# An antibody Fv against a DUF2188 domain

This site on a DUF2188 domain-containing protein from Actinomycetes posed a mixed chemical problem. An acid-rich helical surface lay beside hydrophobic side chains and an acidic tail, so a binder had to cover greasy surface without stranding the charges around it. Nothing was measured: the structures and all effects on binding were computed predictions.

Target: MAWSWKLEKADGQDAGAAEETFPTRSDAESWLGENWRDLRADGVERVVLLDDGAAVYTMSLDEA

Starting Fv: VH: QVQLQQSGAEVKKPGSSVKVSCKASGGNFSTNAFSWVRQAPGQGLEWMGGIVLIFDTLNYAQKFQGRVTITADESTSTAYMELSSLRSEDTAVYYCAQARFAGYDFDYWGKGTLVTVSS VL: SYVLTQPPSASGTPGQRVAISCSGSNSNLGGLSVHWYQQLPGAAPKLLIYSNNKRPSGVPDRFSGSNSGTSASLAISRLQSEDEADYYCAAGKTLRTPLVFGGGTKVTVL

Folding the sequences together gives this model.
């Protein structure tokens, strides 16, 4: 079982997946907390949490 | 812009409890981590704990485990910190601080709430 | 469980470079992210450096940070009078583990 992030850019373009996979949901979510600014700098606007490829939720990286 | 509006100063007796509020504006409440950081007069910063709702994450510094309760209410966009069994050394300014997701890179801080514990 | 140690004070004249160390009680600092906060007199802290060496928008490039794995450092080049403040390092990964602050360094601009 592997958790990962699908990356989405402006206009809904698929930017692929982050290379990292995680053994738990909590590990994936912690990684996002450390890396979301770098993803935004690369043009990523939304991320989709995947559980073995199945979408769990989508989140915007827009600042509050 | 995000603003963190904290409740007003409090004077408390030893042995009582205090509950400090932190109302966030600007949206995205459930994806933001809210930490509580205190600063005793003339002293440094001390992390007490934090919460982020979307990840179901709640954690406390060991020093405060058993005395601190941190909660958040999404419907009012308000985070809370309650400290029980107050002592004089709990006299401090209590800040709420916000970072995105589960981070510690606090982009926004409240102005602080002075809690004075005296007999 | 671990302690971050900073010098209690540092000073310089305008235009000089000032560096502030932040030492962990163990060699584990390299596995953590180090953040730096500036606290002006009477104000709440402000994020100055995040994730060891990154600057938030609006922070001048004369502030820089590093983490060698056993020690972290904040450098202020071209020191200015408005840099007179307390500076705190903080180390942690994410909310799933604790955050620890250093004791703070008061920077005086002479």
């Amino acid at each position: 079982m592997a958790w990962s992030w699908k990356l989405e850019k402006a206009d809904g373009q698929d930017a692929g997946a982050a290379e990292e996979t995680f053994p738990t949901r909590s590990d994936a979510e912690s990684w996002l907390g450390e890396n979301w600014r770098d993803l935004r700098a690369d043009g990523v606007e939304r991320v989709v949490l995947l559980d073995d490829g199945a979408a769990v939720y989508t989140m915007s990286l827009d600042e509050a | 812009q995000v603003q963190l509006q904290q409740s007003g100063a409090e004077v408390k007796k030893p042995g009582s409890s205090v509950k400090v509020s932190c109302k966030a504006s600007g949206g995205n409440f459930s994806t933001n981590a809210f930490s509580w950081v205190r600063q005793a007069p003339g002293q440094g910063l001390e992390w007490m704990g934090g919460i982020v709702l979307i990840f179901d994450t709640l954690n406390y510094a060991q020093k405060f485990q058993g005395r601190v309760t941190i909660t958040a209410d999404e419907s009012t966009s308000t985070a809370y910190m309650e400290l029980s069994s107050l002592r004089s050394e709990d006299t401090a300014v209590y800040y709420c601080a916000q970072a995105r997701f589960a981070g510690y890179d606090f982009d926004y801080w409240g102005k602080g709430t002075l809690v004075t514990v005296s007999s | 469980s671990y302690v971050l140690t900073q010098p209690p004070s540092a000073s310089g004249t305008p235009g000089q470079r000032v560096a502030i160390s932040c030492s962990g009680s163990n060699s584990n600092l390299g596995g953590l992210s180090v953040h730096w906060y500036q606290q002006l007199p009477g104000a709440a802290p402000k994020l100055l450096i995040y994730s060891n060496n990154k600057r938030p928008s609006g922070v001048p490039d004369r502030f820089s940070g590093s983490n060698s794995g056993t020690s972290a450092s904040l450098a202020i080049s071209r020191l200015q009078s408005e840099d007179e403040a307390d500076y705190y390092c903080a180390a942690g990964k994410t909310l799933r583990t604790p955050l620890v602050f250093g004791g703070g360094t008061k920077v005086t601009v002479l």

Binder residues carry HC (heavy chain) or LC (light chain), and unprefixed residues are the target's. Numbering is sequential along each chain. Each variant was made from, and compared with, the template, the best design so far.

## The heavy chain at the strand and tail

The first variant combined HC R100→K and HC A102→Q. The arginine lay against W36 and hydrogen-bonded to the backbone of S60 and D62, while the alanine had no lasting contact. In the prediction, the pair appeared to have no effect on binding, and the template stayed. The lysine kept W36 and the D62 bond and reached L61, suggesting a fair substitute. The glutamine only grazed E29 and S30.

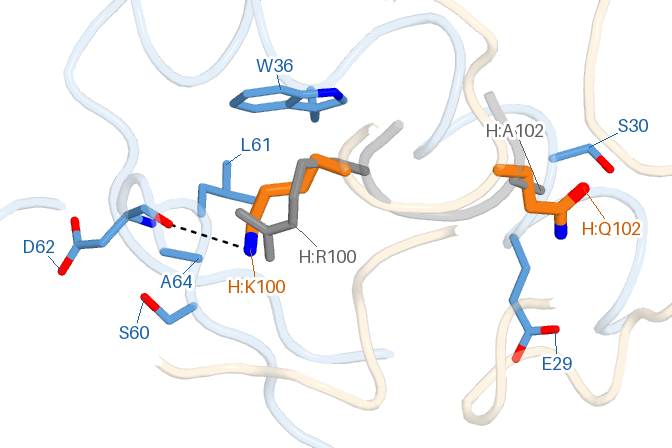
HC R100→K and HC A102→Q near E29, S30, W36 and D62, with old side chains gray, new ones orange and target residues blue. Each close-up shows one of several predicted models, with close polar atoms joined by dashes; the discussion ignores those that don't recur across predictions.

Next came HC N28→I and LC K93→R, where the asparagine rested on A64 and the lysine brushed E34. The pair was flagged as making little difference to predicted affinity and was dropped. The isoleucine merely skimmed the tail and the arginine still only brushed E34, so neither seemed to find a firm partner.

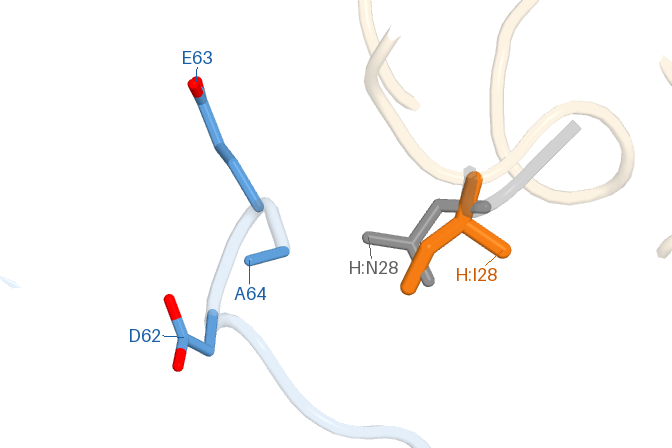
HC N28→I beside D62, E63 and A64.

HC I54→N and HC D107→P replaced a contact with M59 and a salt bridge to R37. Afterwards the binder was predicted to hold on about as tightly as the template, which was retained. Neither new residue engaged the target, suggesting that both old contacts were dispensable.

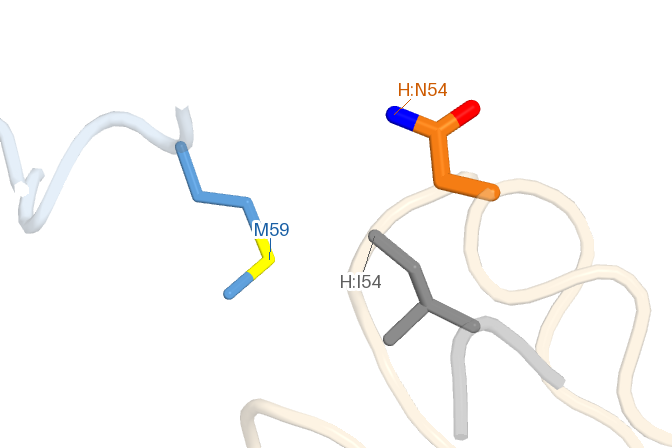
HC I54→N beside M59.

## CDR-H3 at the hydrophobic patch, CDR-L3 on the helix

HC L58→I, HC R100→F and LC T94→V changed a noncontacting leucine, the arginine on W36 and a threonine hydrogen-bonded to S30. Relative to the template, they seemed to leave modelled complex formation unaffected, and were not kept. The phenylalanine covered W36 and L61 without bonding to the backbone. The valine touched G33 and E34, its own backbone bonding to S30 and E34. Gains on the helix may have offset losses at the tail.

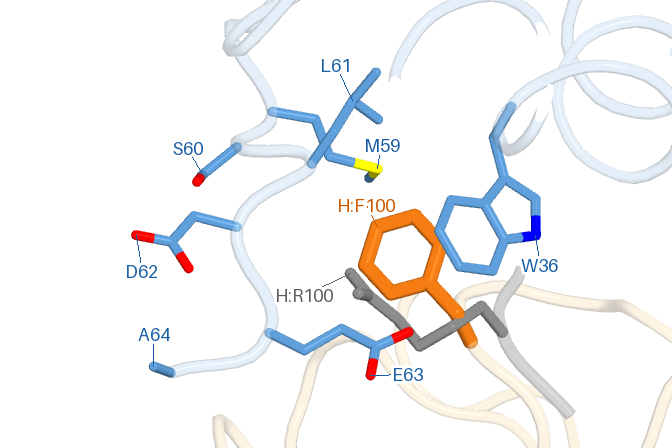
HC R100→F with W36 and the stretch from M59 to A64.

HC G26→M, LC K93→R and LC T94→A altered glancing contacts with A64 and E34, and the threonine on S30. For this variant the predicted strength of binding grew, and it became the template. LC R93 now formed a salt bridge with D27, the LC A94 backbone bonded to S30, and HC M26 had no steady partner. LC L95 also reached E29, and LC S51 bonded to E34. Since the same arginine had missed D27 earlier, its smaller neighbor may have let the loop settle differently, though no mutation was isolated.

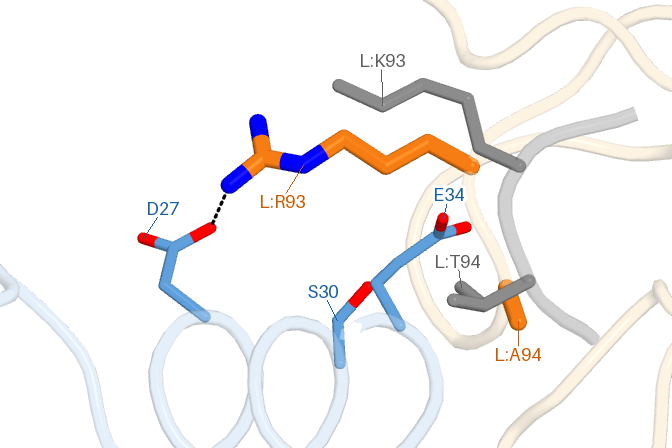
LC T94→A and LC K93→R with D27, S30 and E34.

HC R100→Y was then paired with HC F101→Q. In this template the arginine lay against W36, L61 and E63 and bonded to the backbone of L61 and D62. The phenylalanine sat among L32, W36, M59 and L61. Predicted binding was judged far worse, and no reliable complex emerged. A polar amide would plausibly be a poor replacement for a ring in that hydrophobic patch.

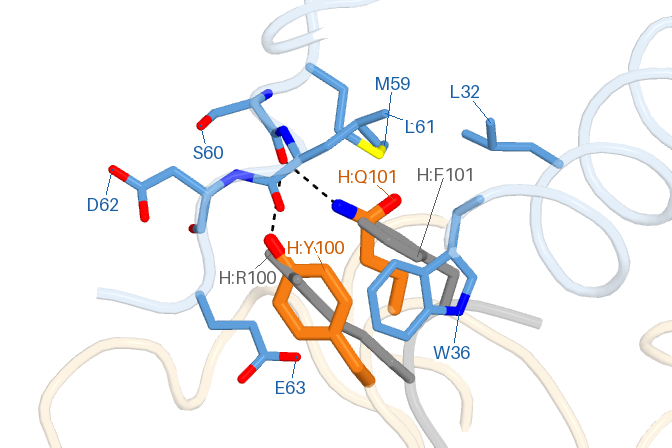
HC R100→Y and HC F101→Q with L32, W36, M59 and L61.

HC R100→S, LC R93→P and LC L95→G changed the residues holding the tail, D27 and E29, respectively. They appeared to impair predicted binding severely, and the Fv could not be placed with confidence. Lost side-chain contacts could account for this, as could proline and glycine reshaping CDR-L3.

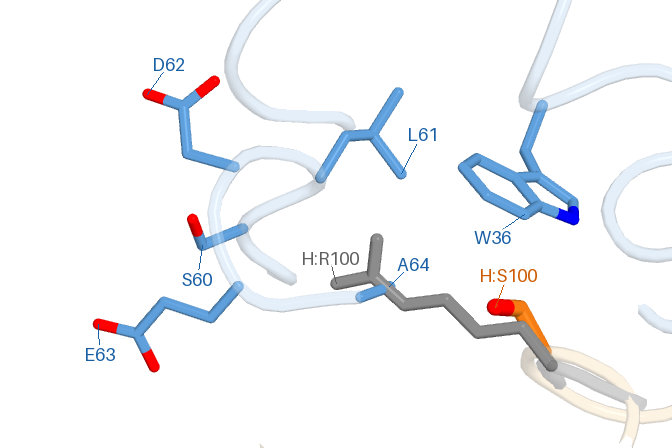
HC R100→S near W36, L61, D62 and E63.

HC R100→Y returned with LC L95→F, replacing the tail-binding arginine and the leucine on E29. The prediction flagged a possible affinity loss, so the template stood. The tyrosine kept W36 and E63 but made no backbone bonds, and LC F95 had no steady contact. Either loss might have mattered. The milder decline than with HC F101→Q hinted that the phenylalanine there was important.

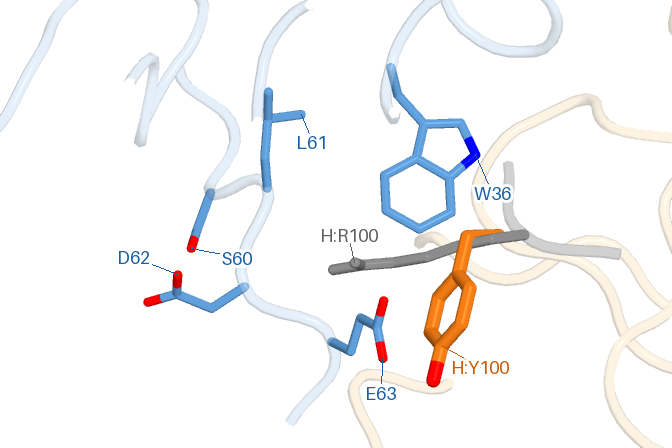
HC R100→Y with W36 and the stretch from S60 to E63.

HC F101→L, LC K54→H and LC R93→S replaced the ring in the hydrophobic patch and the salt-bridge partners of D38 and D27. The binder was then expected to hold on far more loosely than the template, and its position was uncertain. Shrinking the ring while removing positive charge opposite an acidic helix probably cost too much, though the shares could not be separated.

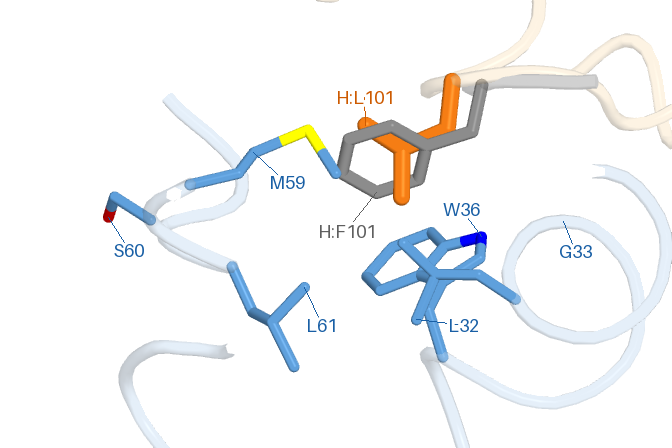
HC F101→L among L32, W36, M59 and L61.

## Along the helix from R37 to S26

HC D105→Q and HC D107→Y exchanged the aspartates salt-bridged to R37. Relative to the template, they seemed to favor modelled complex formation, and both were carried forward. The glutamine bonded to the G33 backbone, while the tyrosine lay against R37 and hydrogen-bonded to it. LC Y50 lost its contact with R37. Neutral side chains may have been cheaper to bury and less repelled by the target's nearby acids.

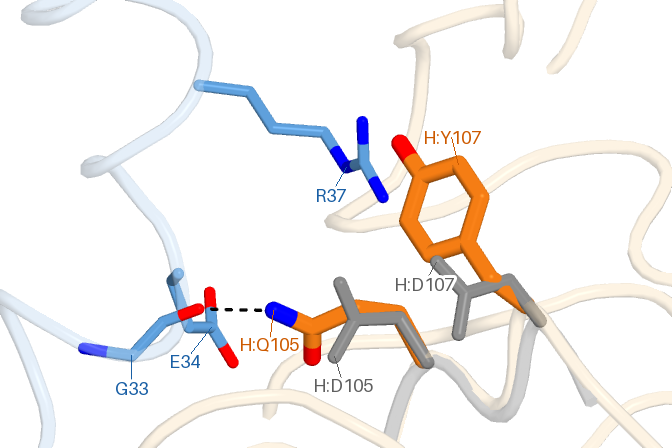
HC D105→Q and HC D107→Y with G33, E34 and R37.

HC A102→F, HC Y107→G and LC R96→S followed. The alanine had grazed E29, S30 and G33, the tyrosine held R37, and the arginine engaged S26 and D27. Computed binding strength shrank sharply. The phenylalanine reached E29 and M59, but the glycine scarcely met R37 and the serine had no steady contact. The added packing apparently could not repay those losses, or the bulky ring was itself a burden.

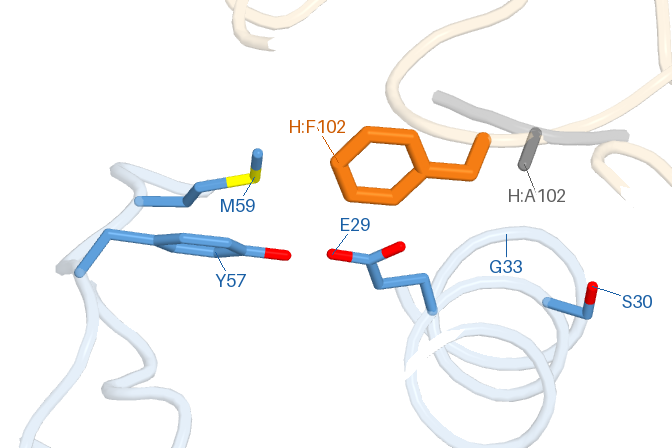
HC A102→F near E29, S30, G33, Y57 and M59.

LC A94→T and LC L95→Y changed the alanine whose backbone bonded to S30 and the leucine on E29. Predicted binding was judged better, making this the template. The restored threonine lay against S26 and D27. The tyrosine touched S26, hydrogen-bonded to E29 and bonded through its backbone to S30, although LC R96 lost its bonds to S26 and D27. The hydroxyl may explain why tyrosine engaged where phenylalanine had not, but the backgrounds differed.

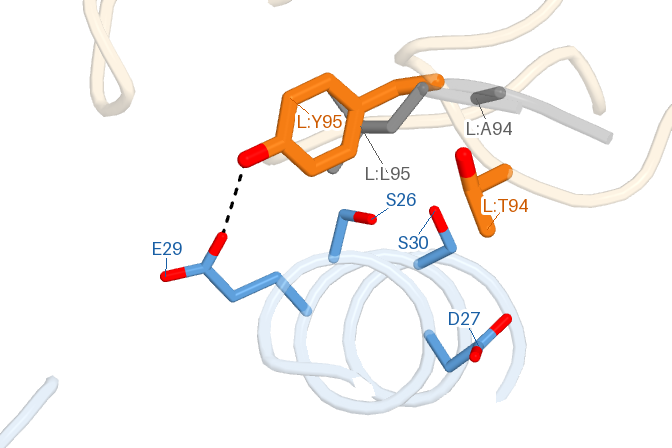
LC L95→Y and LC A94→T with S26, D27, E29 and S30.

## The flanks of the interface

HC R100→V and LC R93→W replaced the arginines at the tail and at D27. They appeared to impair modelled binding greatly, leaving no trustworthy complex. Neither replacement carried a positive charge, so both acidic flanks may have loosened together.

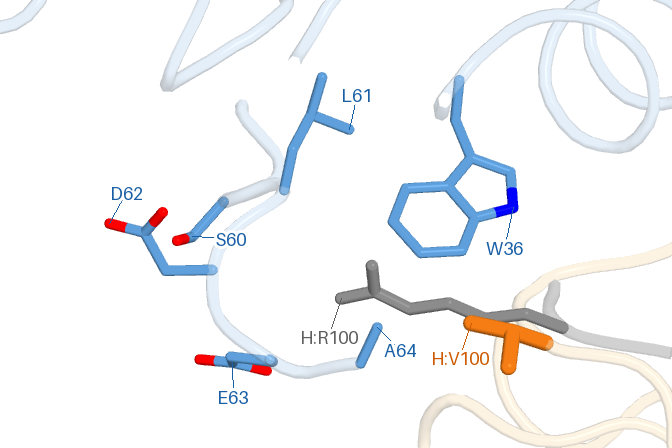
HC R100→V near W36, L61, D62 and E63.

LC K54→H and LC Y95→S changed the lysine bonded to N35 and D38 and the tyrosine spanning S26, E29 and S30. The prediction flagged a possible large loss of affinity, with no dependable structure to inspect. Histidine, shorter and mostly neutral, would probably forfeit the salt bridge, and serine lacked the tyrosine's reach.

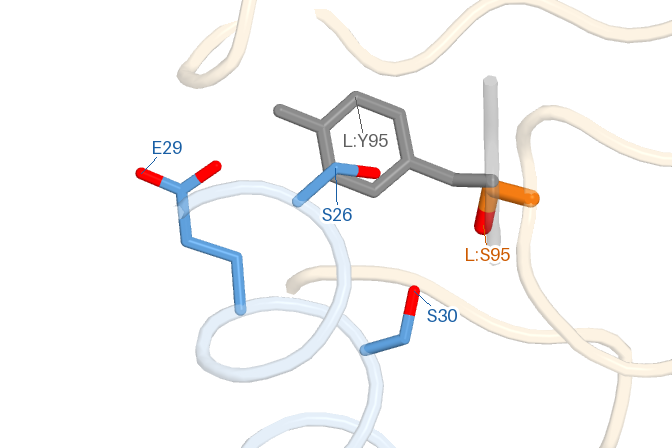
LC Y95→S with S26, E29 and S30.

HC R100→V was also tried with HC Y108→W, altering the tail-binding arginine and a tyrosine that brushed R37. Afterwards the binder was predicted to hold on more loosely than the template. The valine touched W36 and A64 without backbone bonds, the tryptophan still only brushed R37, and HC F101 traded L32 for A64. The short, branched valine may have let the neighboring ring slip.

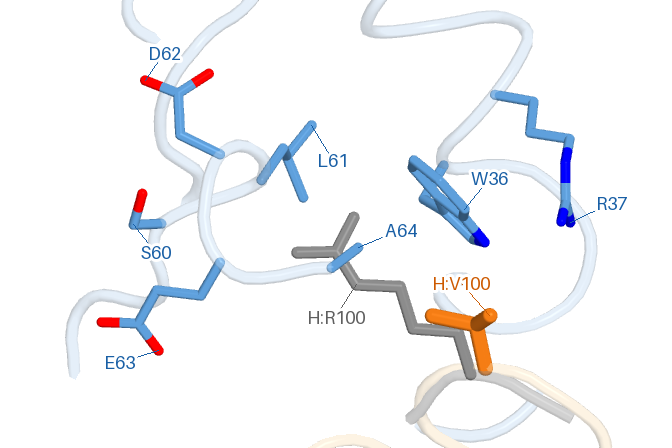
HC R100→V with W36, R37 and the stretch from S60 to A64.

HC F55→H and LC Y95→L replaced a ring lying on E29, Y57 and M59 and the tyrosine bonded to E29. Relative to the template, they seemed to disfavor modelled complex formation strongly, and no arrangement was convincing. Earlier templates had tolerated LC L95, which cast some suspicion on the more polar histidine without isolating it.

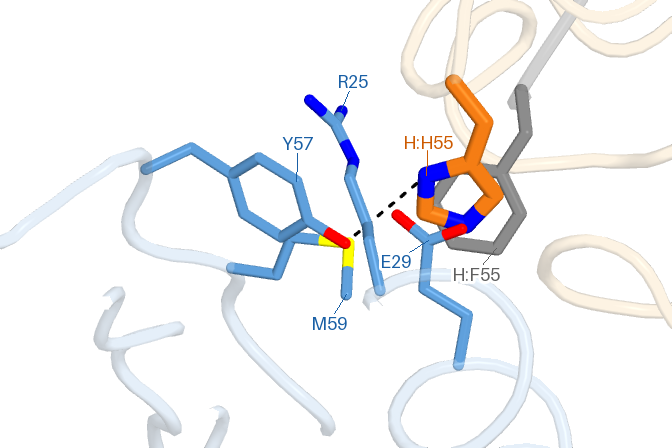
HC F55→H near R25, E29, Y57 and M59.

## The whole interface

The best design was the template established by LC A94→T and LC L95→Y. It had a confidently modelled interface and was predicted to bind far better than the start. Its net mutations were HC G26→M, HC D105→Q, HC D107→Y, LC K93→R and LC L95→Y.

Final Fv: VH: QVQLQQSGAEVKKPGSSVKVSCKASMGNFSTNAFSWVRQAPGQGLEWMGGIVLIFDTLNYAQKFQGRVTITADESTSTAYMELSSLRSEDTAVYYCAQARFAGYQFYYWGKGTLVTVSS VL: SYVLTQPPSASGTPGQRVAISCSGSNSNLGGLSVHWYQQLPGAAPKLLIYSNNKRPSGVPDRFSGSNSGTSASLAISRLQSEDEADYYCAAGRTYRTPLVFGGGTKVTVL

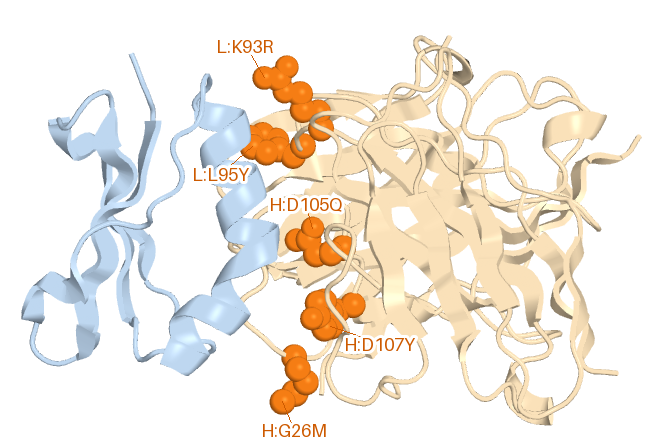
The final complex, with the target pale blue, the binder pale orange and side chains differing from the start as orange spheres.

Mutations always came in groups, so preferences at single positions remained inferences. The predictions favored hydrophobic rings over the patch around M59, with HC F101 reaching L32, W36 and L61, and HC F55 reaching Y57. Beside them they favored a long cation, HC R100, lying on W36 and bonding to the tail backbone. Lysine and phenylalanine were tolerated there in early combinations, whereas tyrosine, serine and valine appeared only in variants predicted to be weaker.

Along the helix, the predictions favored neutral hydrogen-bonding side chains, HC Q105 and HC Y107, over aspartates near R37. They also favored cations, LC R93 and LC K54, opposite D27 and D38, and LC Y95 bonded to E29. The combinations to avoid were those that stripped these cations or traded the contacting rings for smaller or more polar side chains.